# Mutations in a minibinder against acylphosphatase from Chlorobiales

Target acylphosphatase: MQQRFHVIAEGLVQGVGYRWFIAQAAKRFGLKGFVRNLSDGTVEMDIQGEADRFDAFFAEAKKGPFGAQVLKIRRLQKPATNEFTGFEIRRS

Starting minibinder: SEEEKRIKRKLKIVKYTKKRATAMLREFERQKGKGSPKKDKEIEEAIELLKGFIKFLEKEIEELKKQ

The two are predicted to dock like this:
């Protein structure tokens, strides 16, 4: 079953390779969507994939790469979409 | 301005992150070929991931300098 989440990561998450880290994790878990920096210093994700992949994905997203400090991950489930064909790092 | 200060702080963080990743890459490259075939494969995979990570950080630095 497909699930989709809108996600905000808060903390020391910009400039530490967090978006790259998320993209690598999304690829490993077969997740589609995007990740981008927001002007308020947070990282936004919109991600979709098989429901049973998200526990592991969010565990990695909370851990982050060396140098990141992920203080909080907020998520909101959304209706699934057909708009995603892969996973991309967006500039904004 | 606040925006200029924010860009400078972010640029400092990205440059520091790249310096650390480069040191890690050099250490993995030094270990290459000294272990079992399984260990060498793991080291090669780590090197490839670090090269991609560093390339991403280089792009981030260039984008910040244009701002």
């Amino acid at each position: 079953m497909q699930q989709r989440f809108h996600v905000i990561a808060e903390g020391l998450v910009q400039g530490v390779g967090y978006r790259w880290f998320i993209a690598q994790a999304a690829k490993r878990f077969g997740l589609k969507g995007f990740v981008r920096n927001l002007s308020d210093g947070t990282v936004e994700m919109d991600i979709q994939g098989e429901a049973d992949r998200f526990d592991a994905f969010f565990a990695e997203a909370k851990k982050g790469p060396f140098g990141a400090q992920v203080l909080k991950i907020r998520r909101l489930q959304k209706p699934a979409t057909n708009e995603f064909t892969g996973f991309e790092i967006r500039r904004s | 301005s606040e925006e200029e200060k924010r860009i400078k702080r972010k640029l400092k963080i990205v440059k520091y992150t790249k310096k650390r990743a480069t040191a890690m890459l050099r250490e993995f490259e030094r270990q290459k070929g000294k272990g079992s075939p399984k260990k060498d494969k793991e080291i090669e995979e780590a090197i490839e991931l670090l090269k991609g990570f560093i390339k991403f950080l280089e792009k981030e630095i260039e984008e910040l300098k244009k701002q």

All structures and binding outcomes described here were computational predictions, and none was measured.

Design 1. Phe53→Tyr/Phe56→Thr, in the binder's second helix, was predicted to impair binding severely relative to the starting design. Phe53 had rested against target Val16, Gly17 and Trp20, and Phe56 against target Arg19, Trp20 and Ile89. The variant could not be placed reliably on the target. Adding a hydroxyl to one ring and replacing the other with a small polar group may have spoiled a largely nonpolar contact, though the two effects were not separated.

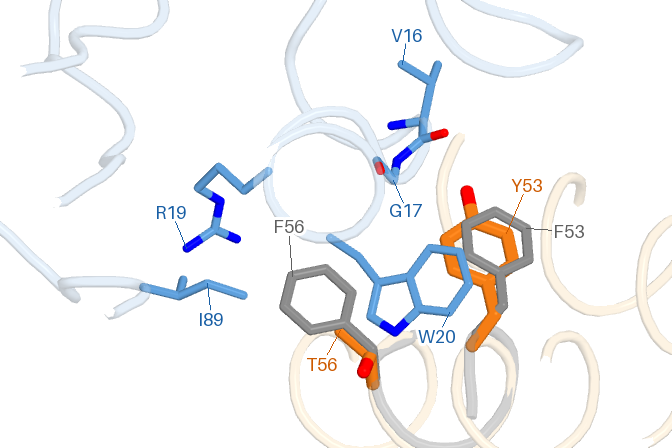
Phe53→Tyr/Phe56→Thr overlaid on the earlier pose, with old side chains in gray, new ones in orange, and target Val16, Gly17, Arg19, Trp20 and Ile89 in blue. The close-ups each come from a single predicted structure, whose polar contacts are dashed; a bond that most other predictions lack is treated as absent in the text.

Design 2. Lys10→Arg/Glu60→Ile gave a large predicted loss. Lys10, in the first helix, had formed a hydrogen bond to target Gln14, and Glu60, in the second, a salt bridge with target Arg19. No dependable binding geometry emerged. Arginine can still donate hydrogen bonds, whereas isoleucine cannot pair with a charge, so the missing acid was a plausible cause.

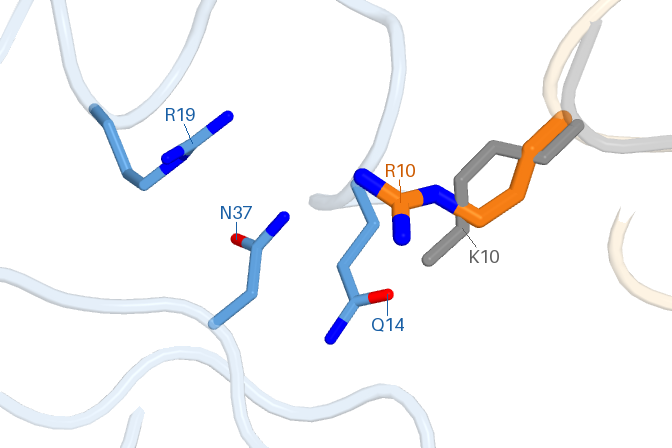
Lys10→Arg overlaid on the earlier pose, with target Gln14, Arg19 and Asn37.

Design 3. Phe53→Trp/Glu63→Asp underperformed the starting design in silico. Glu63, near the end of the second helix, had lain against target Arg91 and formed a salt bridge with it. The new contacts were uncertain. Aspartate keeps the charge with less reach, and tryptophan needs more room than phenylalanine beside target Trp20, so either could have contributed.

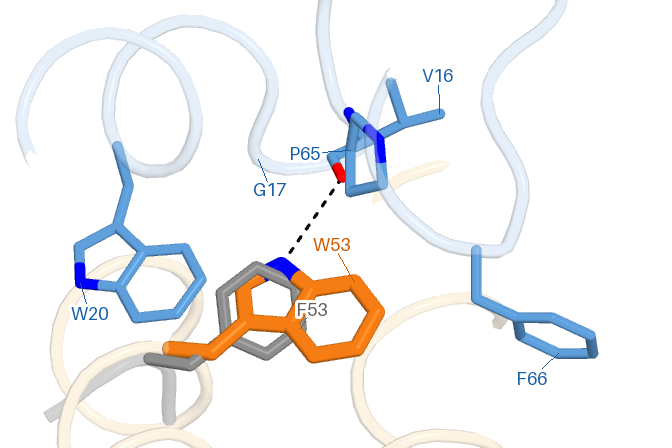
Phe53→Trp with target Val16, Gly17, Trp20, Pro65 and Phe66.

Design 4. Glu63→Gln alone was predicted to impair binding greatly. Glutamine is close to glutamate in size, but its neutral amide cannot form the salt bridge to target Arg91. Although the variant's placement was unreliable, the result suggested that the starting interface depended on this charge pair.

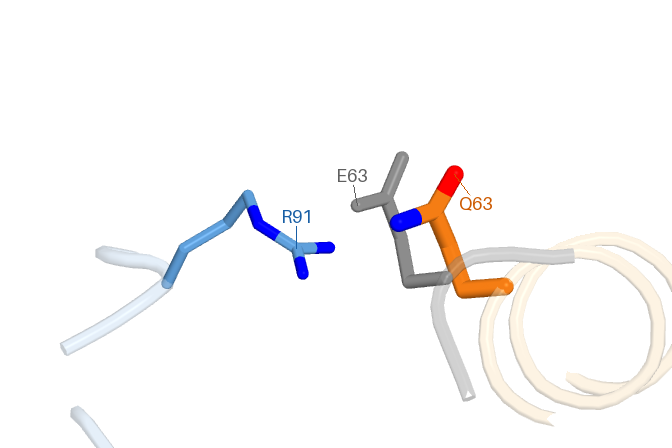
Glu63→Gln with target Arg91.

Design 5. Ile13→Leu, in the first helix, produced a large predicted gain and became the running best. Isoleucine had contacted target Gly15, whereas leucine lay against both Gly15 and Val16 of that loop. Moving the side-chain branch one carbon farther from the backbone apparently let the same nonpolar volume fit the loop more closely. Leucine's greater preference for helices may also have helped.

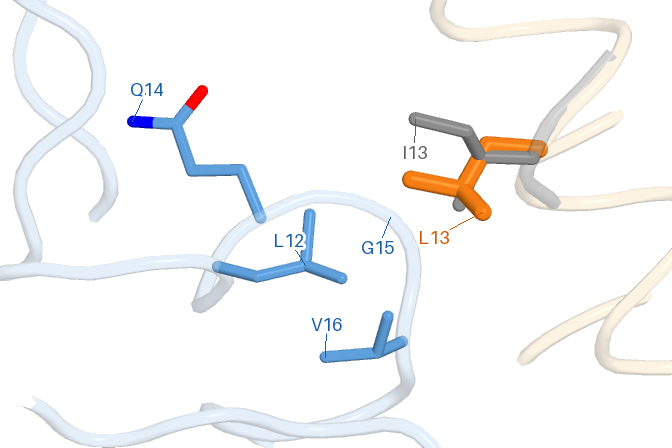
Ile13→Leu with target Leu12, Gln14, Gly15 and Val16.

Design 6. Leu13→Val/Glu60→Trp fell far below the new running best in silico. The complex was too uncertain to assign contacts. Valine was probably too short to cover target Gly15 and Val16 as leucine had, and tryptophan removed the charge that paired with target Arg19.

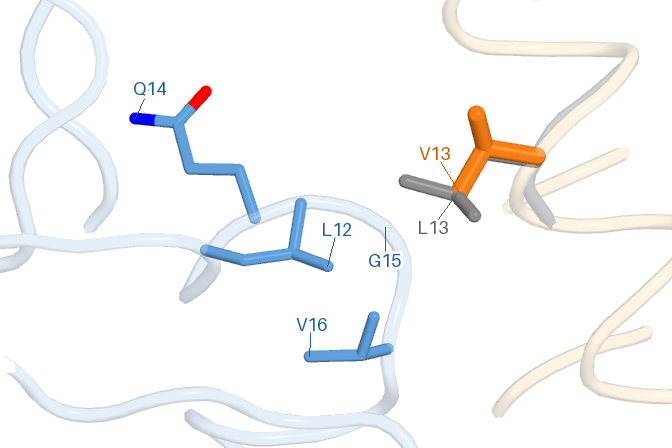
Leu13→Val overlaid on the earlier pose, with target Leu12, Gln14, Gly15 and Val16.

Design 7. Lys10→Arg/Arg20→Lys, both in the first helix, brought a predicted loss. Arg10 kept the hydrogen bond to target Gln14 and also leaned against that residue, while Lys20 met target Phe66 as arginine had. Both positive charges and both partners were preserved, so the contacts did not explain the loss.

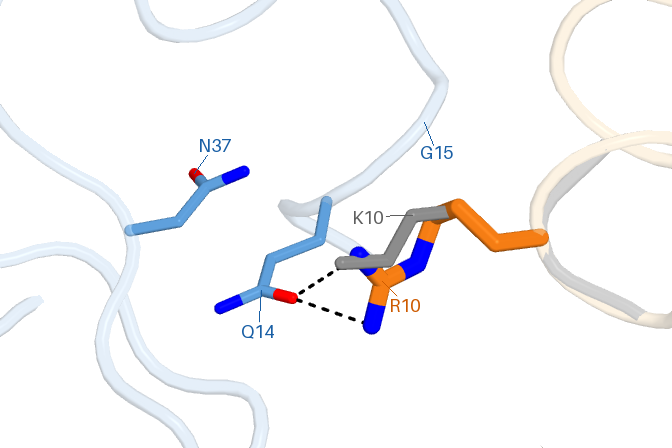
Lys10→Arg with target Gln14, Gly15 and Asn37.

Design 8. Phe28→Tyr/Phe53→Met was predicted to improve binding, and both mutations were carried forward. Position 28, in the first helix, made no persistent target contact with either ring. In the running best, Phe53 had touched target Val16, Gly17, Trp20 and Phe66; methionine kept only the last two. A flexible thioether may have fitted these aromatic residues better, but an indirect contribution from Tyr28 could not be excluded.

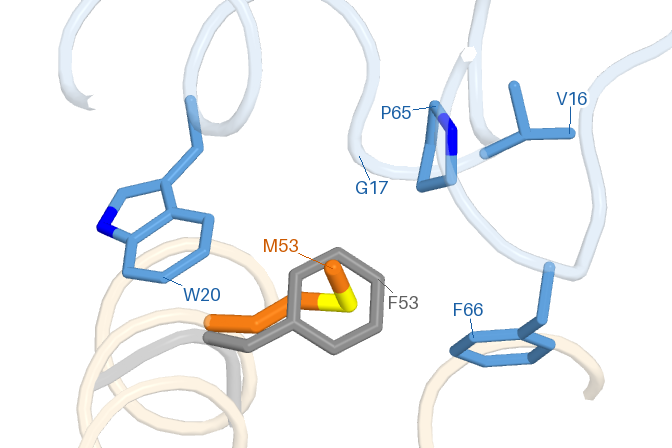
Phe53→Met with target Val16, Gly17, Trp20, Pro65 and Phe66.

Design 9. Thr17→Gln led to a large predicted loss. From the first helix, threonine had hydrogen-bonded to the backbone of target Gly15 while nestling against Val16. The variant had no trustworthy bound arrangement. Threonine holds a hydroxyl and a methyl close to the helix, and the longer glutamine probably could not reproduce this short-range fit.

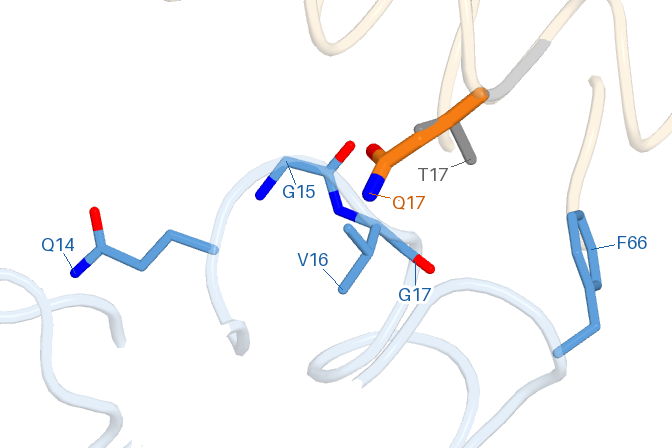
Thr17→Gln overlaid on the earlier pose, with target Gln14, Gly15, Val16, Gly17 and Phe66.

Design 10. Leu13→Ile/Glu63→His underperformed by a wide margin in silico. Restoring isoleucine kept the contact with target Gly15 but gave up Val16. Glu63 no longer had a steady partner in the running best; histidine lay against target Arg91, and binder Glu60 gained a salt bridge to that arginine. Taken with design 5, this suggested that losing leucine outweighed the added contacts.

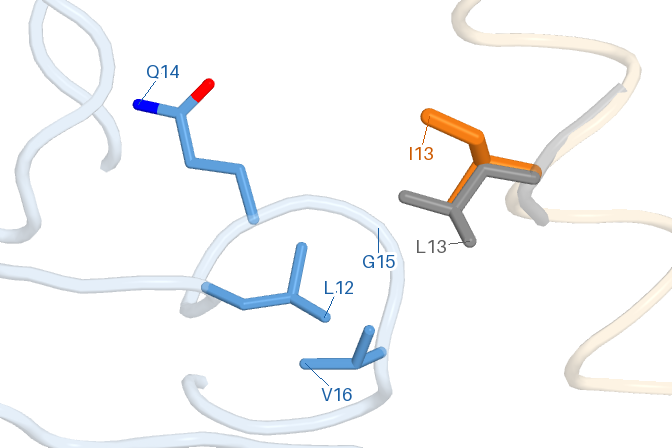
Leu13→Ile with target Leu12, Gln14, Gly15 and Val16.

Design 11. Lys10→Leu/Glu63→Trp outperformed the running best in silico and replaced it. Leucine gave up lysine's hydrogen bond to target Gln14 but stayed in contact with it. Tryptophan settled against target Arg91, which also gained a salt bridge from binder Glu60. A broad indole ring suits an arginine side chain and may have accounted for the gain, although neither mutation was tried alone.

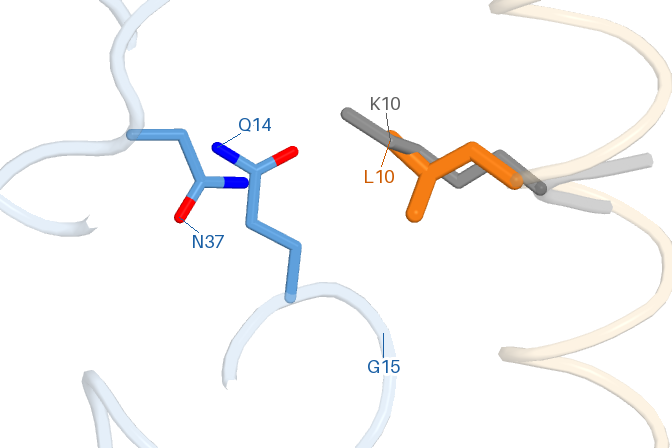
Lys10→Leu with target Gln14, Gly15 and Asn37.

Design 12. Glu3→Lys left predicted binding essentially unchanged and was not kept. Neither residue, near the start of the first helix, engaged the target consistently, which probably explained the tolerance of a charge reversal. Binder Arg6 gained a hydrogen bond to the backbone of target Ser39 without evident benefit.

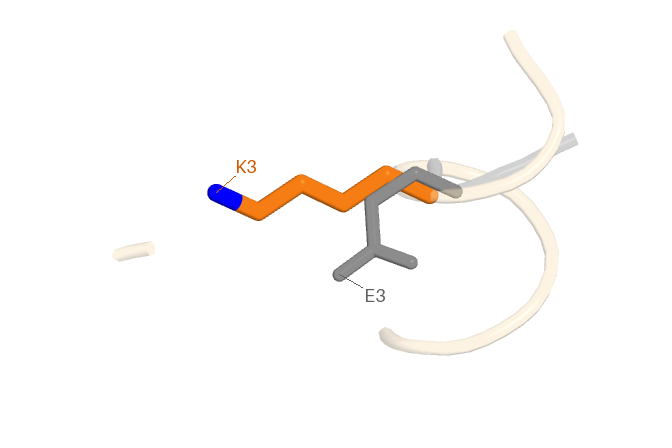
Glu3→Lys, with no target residue near enough to be drawn.

Design 13. Glu60→Arg was predicted to impair binding severely. Glutamate had bridged target Arg19 and Arg91, and the variant could not be positioned with confidence. A positive charge facing two arginines presumably turned attraction into repulsion. This agreed with designs 2 and 6, which had also removed the acid.

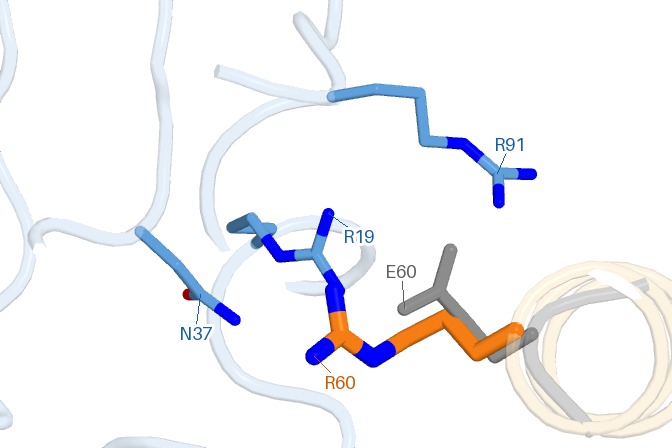
Glu60→Arg overlaid on the earlier pose, with target Arg19, Asn37 and Arg91.

Design 14. Val14→Asp, in the first helix, resulted in a predicted loss. Valine had sat against target Gly15, which aspartate only grazed. Glycine offers no countercharge, so the mutation probably exchanged a useful nonpolar contact for a carboxylate that was costly to withdraw from water.

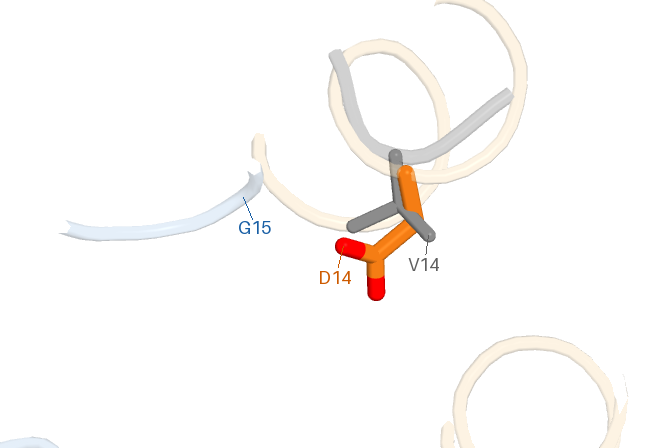
Val14→Asp with target Gly15.

Design 15. Arg6→Lys was neutral in silico, and the running best stood. Arginine, early in the first helix, had only brushed target Gln14 and Ser39, whereas lysine hydrogen-bonded to the Ser39 backbone. As in design 12, this bond brought no clear advantage, perhaps because water competes well at the edge of an interface.

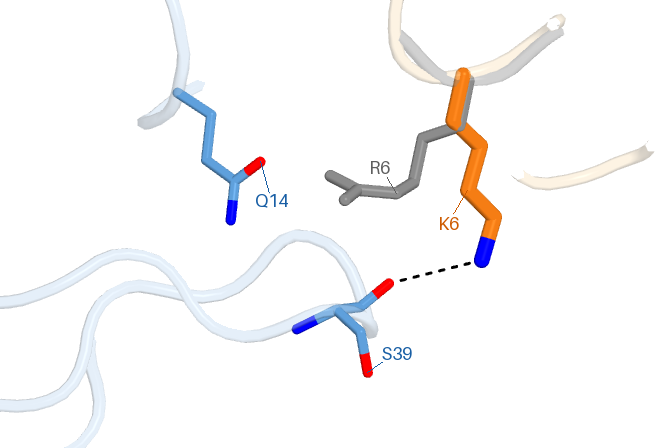
Arg6→Lys with target Gln14 and Ser39.

Design 16. Met53→Trp/Leu57→Gln, in the second helix, gave a large predicted loss. Tryptophan retained target Trp20 and Phe66 and added Gly17, but binder Ala21 lost its contact with Phe66. Position 57 remained marginal, skimming target Gly17 as leucine, and Val16 and Gly17 as glutamine. The bulky indole may have disturbed neighboring packing, consistent with design 3, though the polar glutamine could also have been responsible.

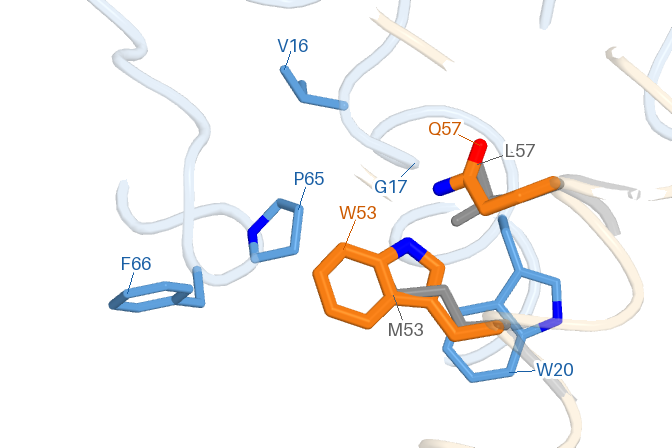
Met53→Trp/Leu57→Gln with target Val16, Gly17, Trp20, Pro65 and Phe66.

Design 17. Leu10→Ile/Lys59→Met made no appreciable difference to predicted binding and was not retained. Leucine's packing against target Gln14 gave way to glancing contacts with Gln14 and Gly15. Position 59, in the second helix, scarcely reached target Arg91 with either side chain. Both mutations seemed tolerated, unless their effects canceled.

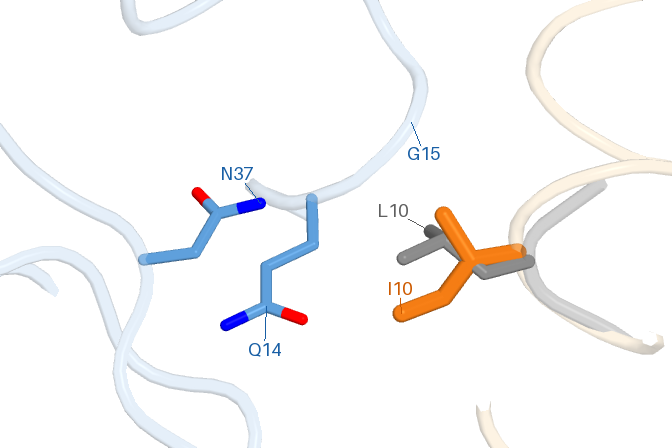
Leu10→Ile with target Gln14, Gly15 and Asn37.

The overall best was design 11, which carried Lys10→Leu/Ile13→Leu/Phe28→Tyr/Phe53→Met/Glu63→Trp. Its interface was modeled with confidence, and it far outperformed the starting design in silico.

Final sequence: SEEEKRIKRLLKLVKYTKKRATAMLREYERQKGKGSPKKDKEIEEAIELLKGMIKFLEKEIEWLKKQ

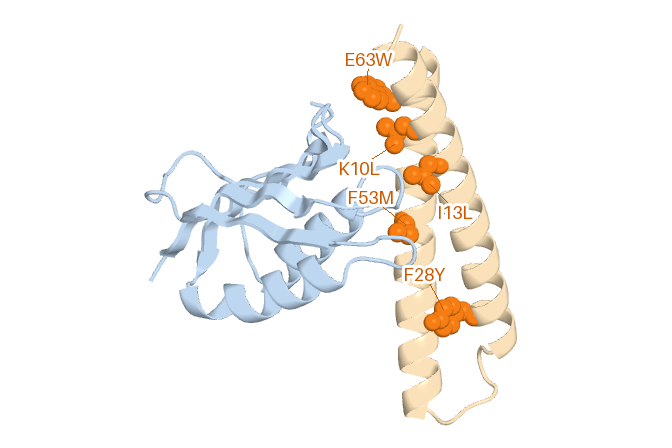
The whole final complex, with the target in pale blue, the binder in pale orange and the side chains that differ from the start as orange spheres.

On the binder's first helix, the predictions favored a close, mostly nonpolar fit to the target loop from Gln14 to Val16. This meant leucine rather than isoleucine at 13, valine rather than aspartate at 14, and a compact threonine at 17 to bond with the loop backbone. Position 10 could do without a hydrogen bond, at least alongside binder Trp63.

Around target Trp20 and Phe66, the favored design offered a hydrophobic surface. Binder Met53 touched both rings; Leu49 and Phe56 met the tryptophan, and Thr17, Arg20, Ala21 and Met24 met the phenylalanine. Facing target Arg19 and Arg91, the predictions favored glutamate at binder position 60, with tryptophan at 63 lying against Arg91. Support for Leu10, Met53 and Trp63 came only from paired mutations.

The predictions argued against removing or reversing the binder's charge at 60 and against glutamine at 17 or, in the starting design, at 63. Less directly, they disfavored tyrosine or tryptophan at 53 and a small polar residue at 56. Extra contacts alone were a poor guide, and a peripheral hydrogen bond to target Ser39 brought no predicted gain.